# Nanobody variants against a bacterial DUF4926 domain-containing protein

Target sequence: MKKIKELDTVALLKNIPKKNLSKGQVGTVVEKLDSNTFEIEFSNAKGETILTIPVKKRDLILLRFEPVSA

Starting nanobody, numbered sequentially along the chain: QVQLQESGGGLVQAGGSLRLSCAASGSTFSIFGYGWYRQAPGKQRELVAVIIDENTNYADSVKGRFTISRDNAKNTVYLQMDSLRPEDTAVYYCNAMSLDDEIEYYWGQGTQVTVSS

This is the structural model for those sequences.
Amino acid sequence: MKKIKELDTVALLKNIPKKNLSKGQVGTVVEKLDSNTFEIEFSNAKGETILTIPVKKRDLILLRFEPVSA
Amino acid sequence: QVQLQESGGGLVQAGGSLRLSCAASGSTFSIFGYGWYRQAPGKQRELVAVIIDENTNYADSVKGRFTISRDNAKNTVYLQMDSLRPEDTAVYYCNAMSLDDEIEYYWGQGTQVTVSS
């Protein structure tokens, strides 16, 4: 499993109804908050930030463009 | 245990259209999403489109021109590419994402798309 890092593209693996976010929505990692939590920025189709929220690592899938380091 | 096979690539004039297909076989029950990536010579592989459940997302460079869709009965994902430009020239790779005990990524071998001016 590749490690999630700042500026990675990720998608949600669960719904967050209170925030009107759905499984499959794509966001960008703003920063790592702790070992299992990342601050994720979600944007609308125009690229405008809708919201930025902490999301647990297990609720994210990495959509990385880079090769696996190892 | 998933194999992906891309098809539909080729040579097309600018402004033209192509439809890429990617058929998944093997242990496909745990697949929850598909993606299309592309890699032009000397560049890194970039995300073009992704579909997870009913949600689709596109790179800014292709919005309004490309459409990702899936046929779950055939375990196939498609990329309809319209209004093609020379800068869309690349090898296009299909990606499948599965979740059993952990997330697994599967990649196809790629299909060449060449857009002539």
């Amino acid at each position: 499993m590749k490690k999630i890092k700042e500026l990675d593209t990720v998608a949600l693996l669960k719904n967050i109804p209170k925030k009107n976010l759905s499984k499959g929505q794509v966001g960008t990692v703003v920063e790592k908050l702790d070992s299992n939590t990342f601050e994720i920025e979600f944007s609308n189709a125009k690229g405008e930030t809708i919201l930025t929220i902490p999301v647990k690592k297990r609720d994210l899938i990495l959509l990385r463009f880079e090769p696996v380091s190892a | 245990q998933v194999q992906l096979q891309e098809s539909g690539g080729g040579l097309v004039q600018a402004g033209g259209s192509l439809r890429l297909s990617c058929a998944a076989s093997g242990s496909t029950f745990s697949i929850f999403g598909y993606g299309w990536y592309r890699q032009a010579p000397g560049k890194q592989r970039e995300l073009v489109a992704v579909i997870i459940d009913e949600n689709t997302n596109y790179a800014d460079s292709v919005k309004g021109r490309f459409t990702i869709s899936r046929d779950n009965a055939k375990n196939t994902v498609y990329l309809q590419m319209d209004s093609l430009r020379p800068e869309d020239t690349a090898v296009y790779y299909c990606n499948a994402m599965s979740l059993d005990d952990e997330i697994e990524y599967y990649w196809g071998q790629g299909t060449q798309v060449t857009v002539s001016s």

Every structure and binding outcome here is a computed prediction, and none comes from a measurement.

## The tip of CDR2

What does N55S do in the binder's CDR2?

Prediction: Binding stays about the same. N55 hydrogen bonds to the backbone of target K23 and lies against target G24, while the shorter serine keeps only the G24 contact. That bond appears dispensable here. The starting design remains the template, the best design so far, on which each variant is built and against which it is judged.

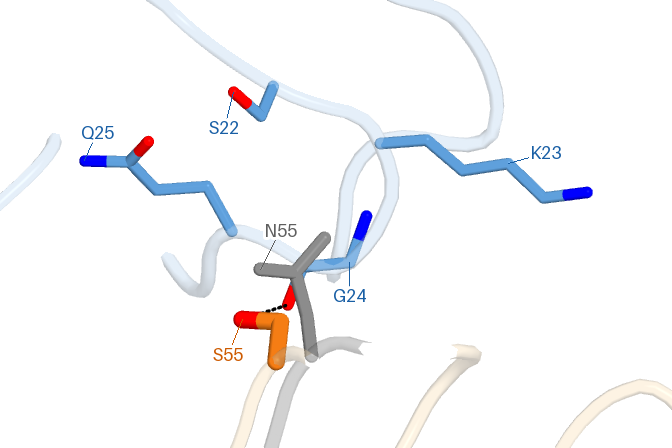
N55S beside target S22 to Q25, with the old side chain gray, the new one orange and target residues blue. The close-ups each come from a single predicted structure, whose polar contacts are dashed; a bond that most other predictions lack is treated as absent in the text.

How does the CDR2 pair D53Y/N55Q fare?

Prediction: It is predicted to boost binding and becomes the template. D53 formed a salt bridge with target K23, whereas Y53 rests against both K23 and target L13. Q55 gives up the backbone bond but extends from target G24 to Q25. Binder I52 trades target K23 for L63, which binder M97 stops touching. An aromatic ring suits leucine and the hydrocarbon stem of lysine, which may outweigh the lost charge pair, though neither mutation is tested alone.

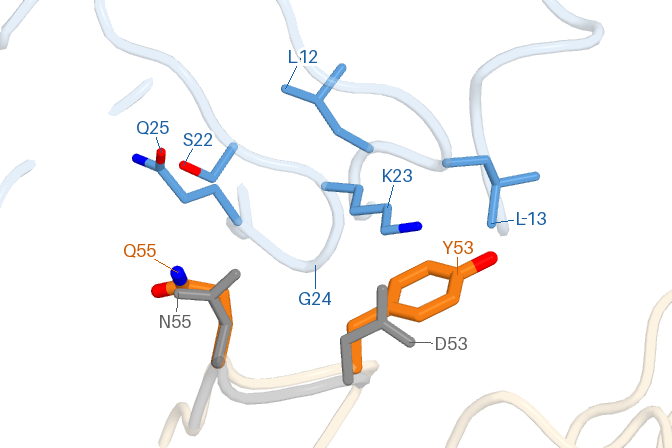
D53Y/N55Q near target L13, K23, G24 and Q25.

## Across the three CDRs

What follows from N57L/I103T, in CDR2 and CDR3?

Prediction: The pair is predicted to diminish binding. In the template, N57 touches target V26 and I103 touches target I61. The variant cannot be docked reliably, so its contacts are unknown. Threonine offers I61 less nonpolar surface and leucine removes a polar amide, but either could be responsible.

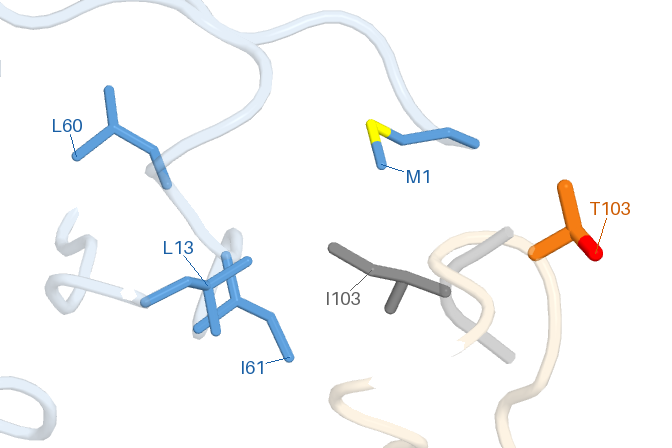
I103T laid onto the template's pose, near target L13 and I61.

How does CDR2 respond to Y53R/Q55F?

Prediction: This variant is predicted to diminish binding sharply, and its placement is uncertain. Y53 covered target L13 and K23, and Q55 lay along target G24 and Q25. Arginine might be repelled by K23, while phenylalanine cannot hydrogen bond to this polar stretch.

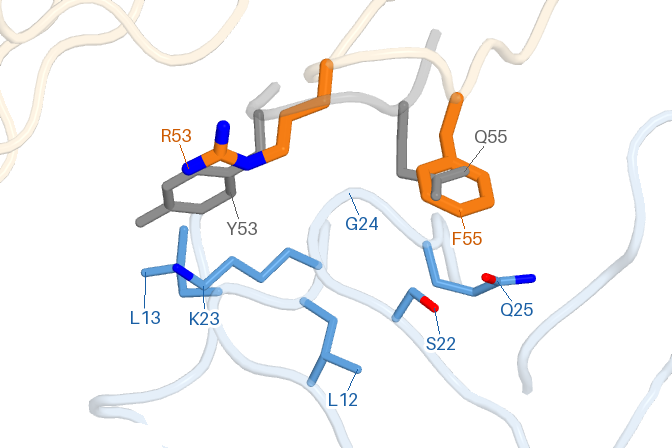
Y53R/Q55F near target L13 and S22 to Q25.

What happens with F32V/I103M, in CDR1 and CDR3?

Prediction: Binding is essentially unchanged, and the template stays. F32 covered target L13 and I61, but valine only grazes I61. M103 keeps the I61 contact of isoleucine. Meanwhile binder L99 reaches target L13, binder Y105 reaches target R64, and binder Y37 moves its backbone hydrogen bond from target L63 to R64. These adjustments may offset the missing ring.

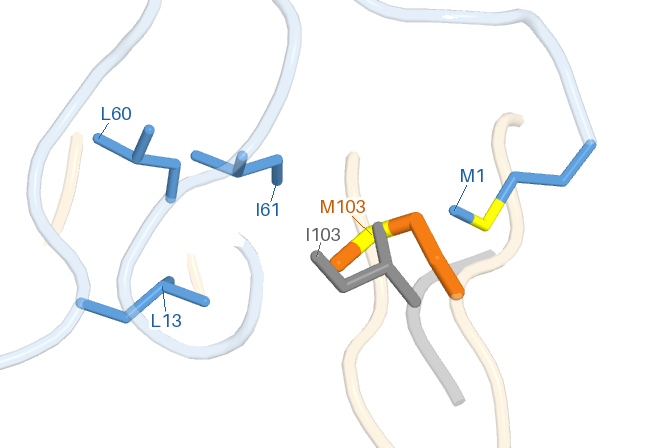
I103M near target L13 and I61.

What is the effect of Y53D/N57K in CDR2?

Prediction: The mutations are predicted to diminish binding greatly, leaving no trustworthy pose. They remove the ring from target L13 and K23 and put a charge at the position facing target V26. The starting design docked with D53, so lysine beside a nonpolar valine is a plausible contributor.

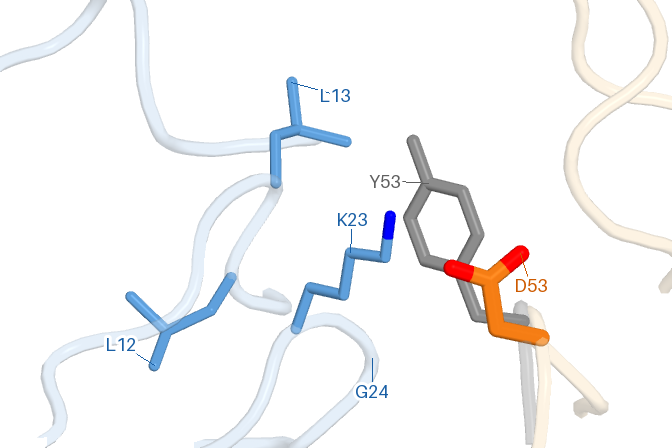
Y53D laid onto the template's pose, near target L13 and K23.

Where does F32Y/I52P, in CDR1 and CDR2, leave the binder?

Prediction: It is predicted to diminish binding severely, and the model settles on no clear arrangement. F32 sat on target L13 and I61, and I52 spanned target G24 and L63. Tyrosine brings a hydroxyl to a greasy patch, and proline may distort the CDR2 backbone. Their effects cannot be separated.

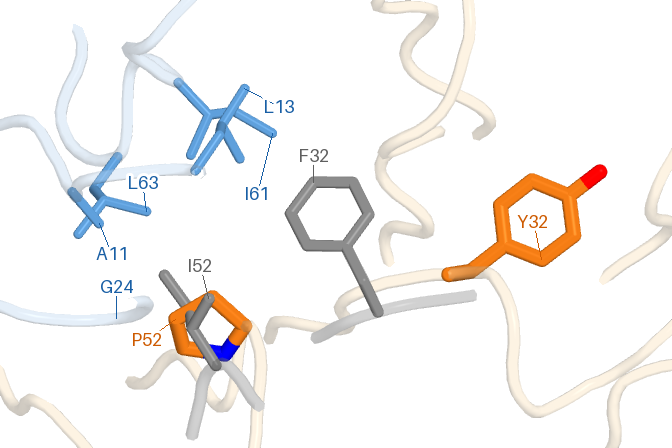
F32Y/I52P near target L13, G24, I61 and L63.

What does Y53G do on its own in CDR2?

Prediction: It is predicted to diminish binding. Y53 touched target L13 and K23, while glycine has no lasting contact. Binder I52 slips from target L63 to K23 and binder Q55 from target Q25 to S22, and a new contact between binder Y37 and target L63 does not make up the difference. This single mutation shows that the tyrosine contributes, probably through both packing and holding the loop in place.

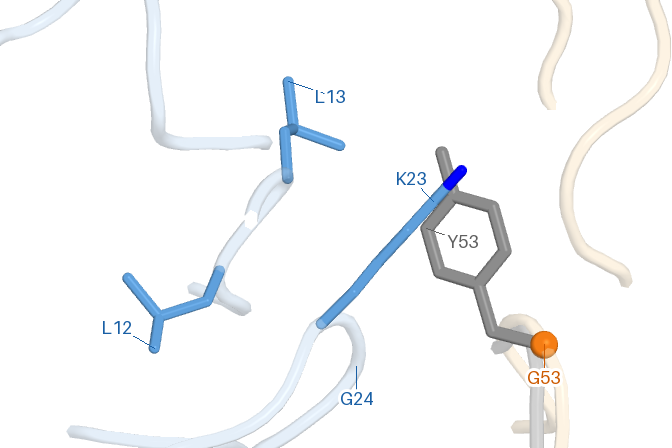
Y53G near target L13, K23 and G24.

How about V50I/Y105L, in CDR2 and CDR3?

Prediction: The combination is predicted to diminish binding, with no dependable pose to inspect. V50 touched target L63, and Y105 lay on target I61 and hydrogen bonded to the backbone of target L62. Both replacements are hydrophobic, but a larger side chain at 50 could crowd the fit, and leucine may sit poorly at 105. The cause remains open.

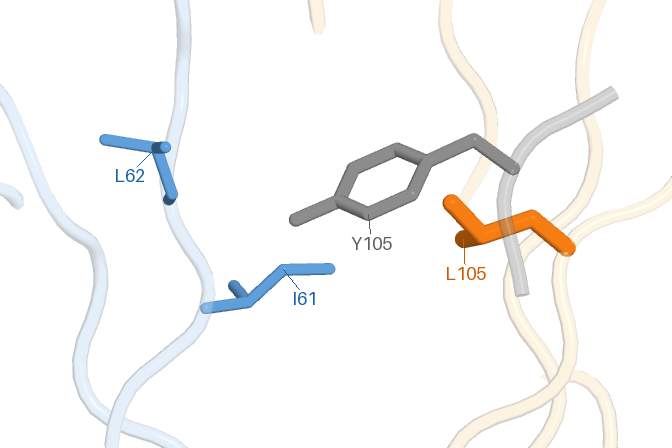
Y105L beside target I61 and L62.

## The CDR2 hairpin

What comes of I52K/Q55D?

Prediction: These mutations are predicted to diminish binding by a wide margin, and the docking is unreliable. I52 touched target G24 and L63, and Q55 touched target G24 and Q25. Two charges now replace neutral side chains that faced uncharged residues, and shielding either from water would probably be costly.

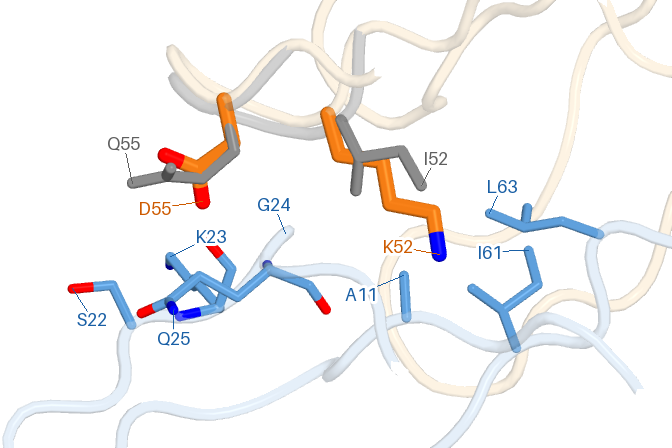
I52K/Q55D laid onto the template's pose, near target G24, Q25 and L63.

What does the single mutation N57H do?

Prediction: It is predicted to boost binding, and H57 enters the template. Asparagine and histidine both touch target V26, so the contacts alone do not explain the gain. A flat ring may cover the valine better while staying polar. That would fit the poorer leucine and lysine variants, although each carried a second mutation.

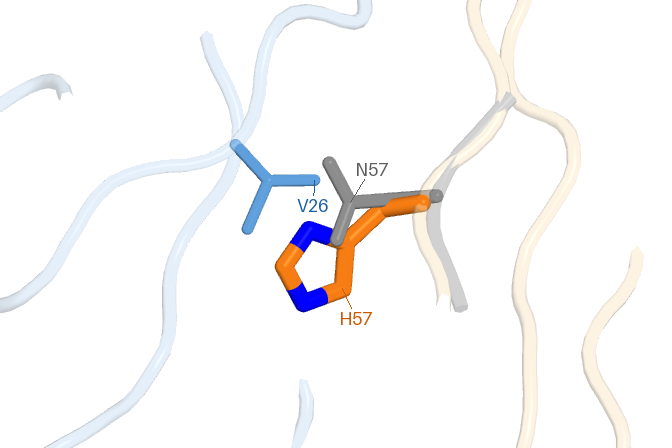
N57H beside target V26.

## CDR3 and the neighboring loops

How does Y34M/Y105T, in CDR1 and CDR3, compare?

Prediction: The pair is predicted to boost binding and is carried forward. Position 34 has no steady contact before or after. T105 loses the tyrosine's packing on target I61 and its bond to the target L62 backbone, and binder I103 also draws away from I61. Binder framework residue L47 gains target L63. The contacts give no clear reason for the improvement, though removing two bulky rings may let the binder settle differently. Y105 is not essential in this setting.

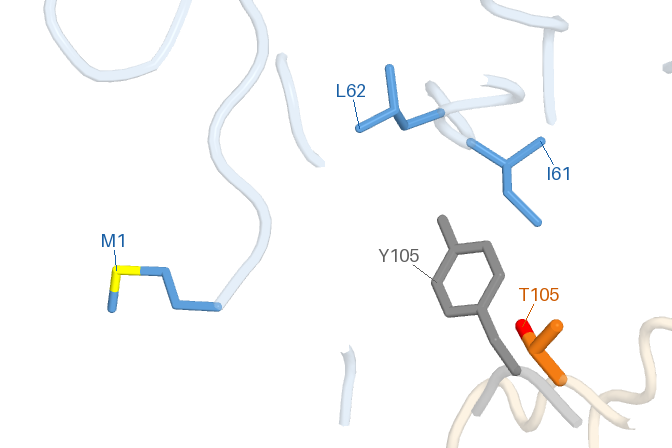
Y105T near target I61 and L62.

What results from I52D/Q55W in CDR2?

Prediction: The variant is predicted to diminish binding heavily and cannot be placed with confidence. Aspartate puts a charge where isoleucine met target G24 and L63, and tryptophan adds bulk where glutamine met target G24 and Q25. Either could disrupt the close fit around the glycine.

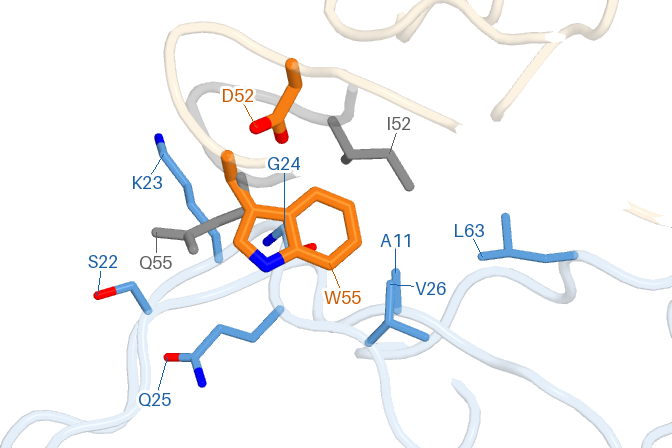
I52D/Q55W laid onto the template's pose, near target G24, Q25 and L63.

What about E54G/M97F, in CDR2 and CDR3?

Prediction: Together they are predicted to boost binding, giving a new template. M97 touched only target I61, while F97 bridges I61 and L63. Position 54 makes no stable contact either way, yet binder Y53 gains target G24 and binder Q55 gains a hydrogen bond to the target K23 backbone. The ring plausibly fills a hydrophobic gap while glycine eases the CDR2 turn, but the credit cannot be divided.

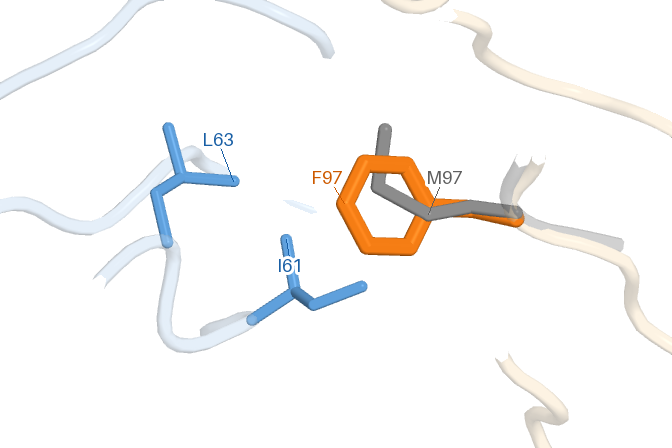
M97F beside target I61 and L63.

How does I52V/I103M, in CDR2 and CDR3, turn out?

Prediction: It is predicted to diminish binding drastically. I52 reached target G24 and L63, but valine, one carbon shorter, keeps only G24. I103 merely brushed target L13 and I61, and methionine now rests on L13. Since I103M was tolerated alongside F32V in an earlier template, the lost reach at 52 is the likelier cause.

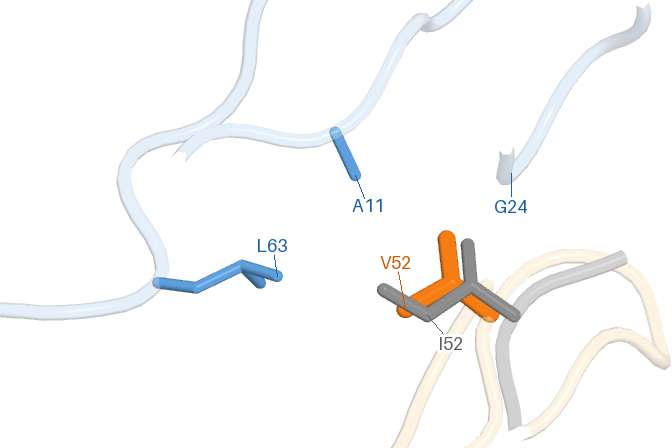
I52V near target A11, G24 and L63.

What does S98A do in CDR3?

Prediction: Binding holds about level, and the mutation is not kept. Neither serine nor alanine makes a persistent target contact, so the hydroxyl seems to matter little.

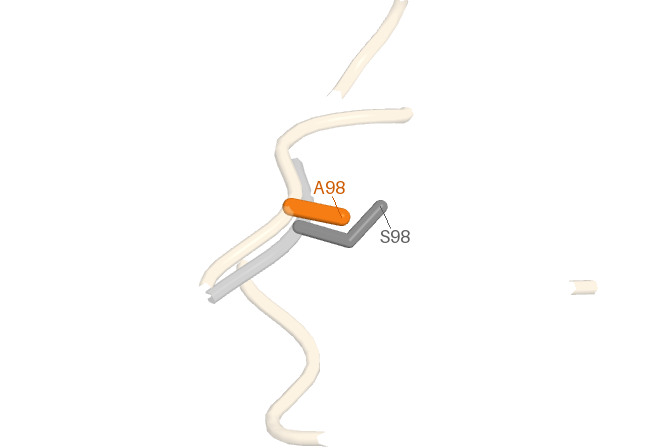
S98A, with no target residue close enough to be drawn.

## What the target asks of a binder

The best design is the template reached with E54G/M97F, carrying Y34M/D53Y/E54G/N55Q/N57H/M97F/Y105T. It is predicted to boost binding greatly over the start, though confidence in its modelled interface is only moderate.

Final nanobody: QVQLQESGGGLVQAGGSLRLSCAASGSTFSIFGMGWYRQAPGKQRELVAVIIYGQTHYADSVKGRFTISRDNAKNTVYLQMDSLRPEDTAVYYCNAFSLDDEIETYWGQGTQVTVSS

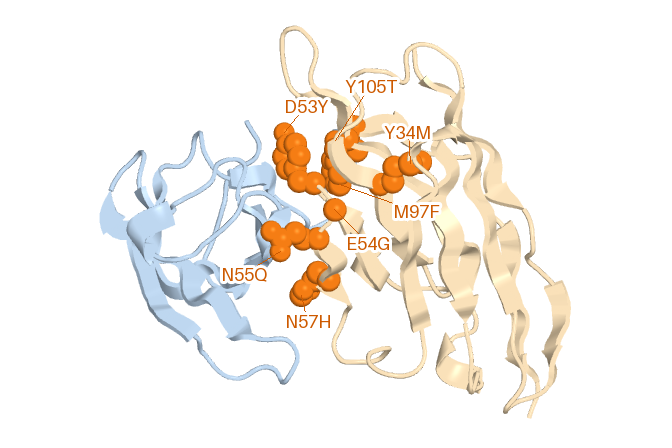
The final complex, with the target pale blue, the binder pale orange and side chains that differ from the start as orange spheres.

The predictions favor nonpolar cover for target L13, I61, L63 and F65. Binder F32 lies on L13 and I61, though valine is tolerated there together with M103, and the ring of binder F97 joins I61 to L63. Binder framework residues Y37, R45, L47 and W107, none of them varied, share the cover of L63 and F65, with Y37 also bonding to the L63 backbone.

Along target K23 to V26, the predictions favor a neutral, closely fitted CDR2. Binder position 52 appears to need isoleucine's reach from target G24 to L63: every variant replacing it fares far worse, though each has a second mutation. Binder Y53 against target K23 and G24 and binder H57 against target V26 have the support of single mutations. A neutral polar side chain suits binder position 55, and G54, M34 and T105 belong to favored pairs without steadily touching the target.

The predictions argue against charge, proline or a shorter side chain at binder position 52, and against losing the ring at 53. More tentatively, they disfavor charge or bulky aromatics at 55 and lysine or leucine at 57.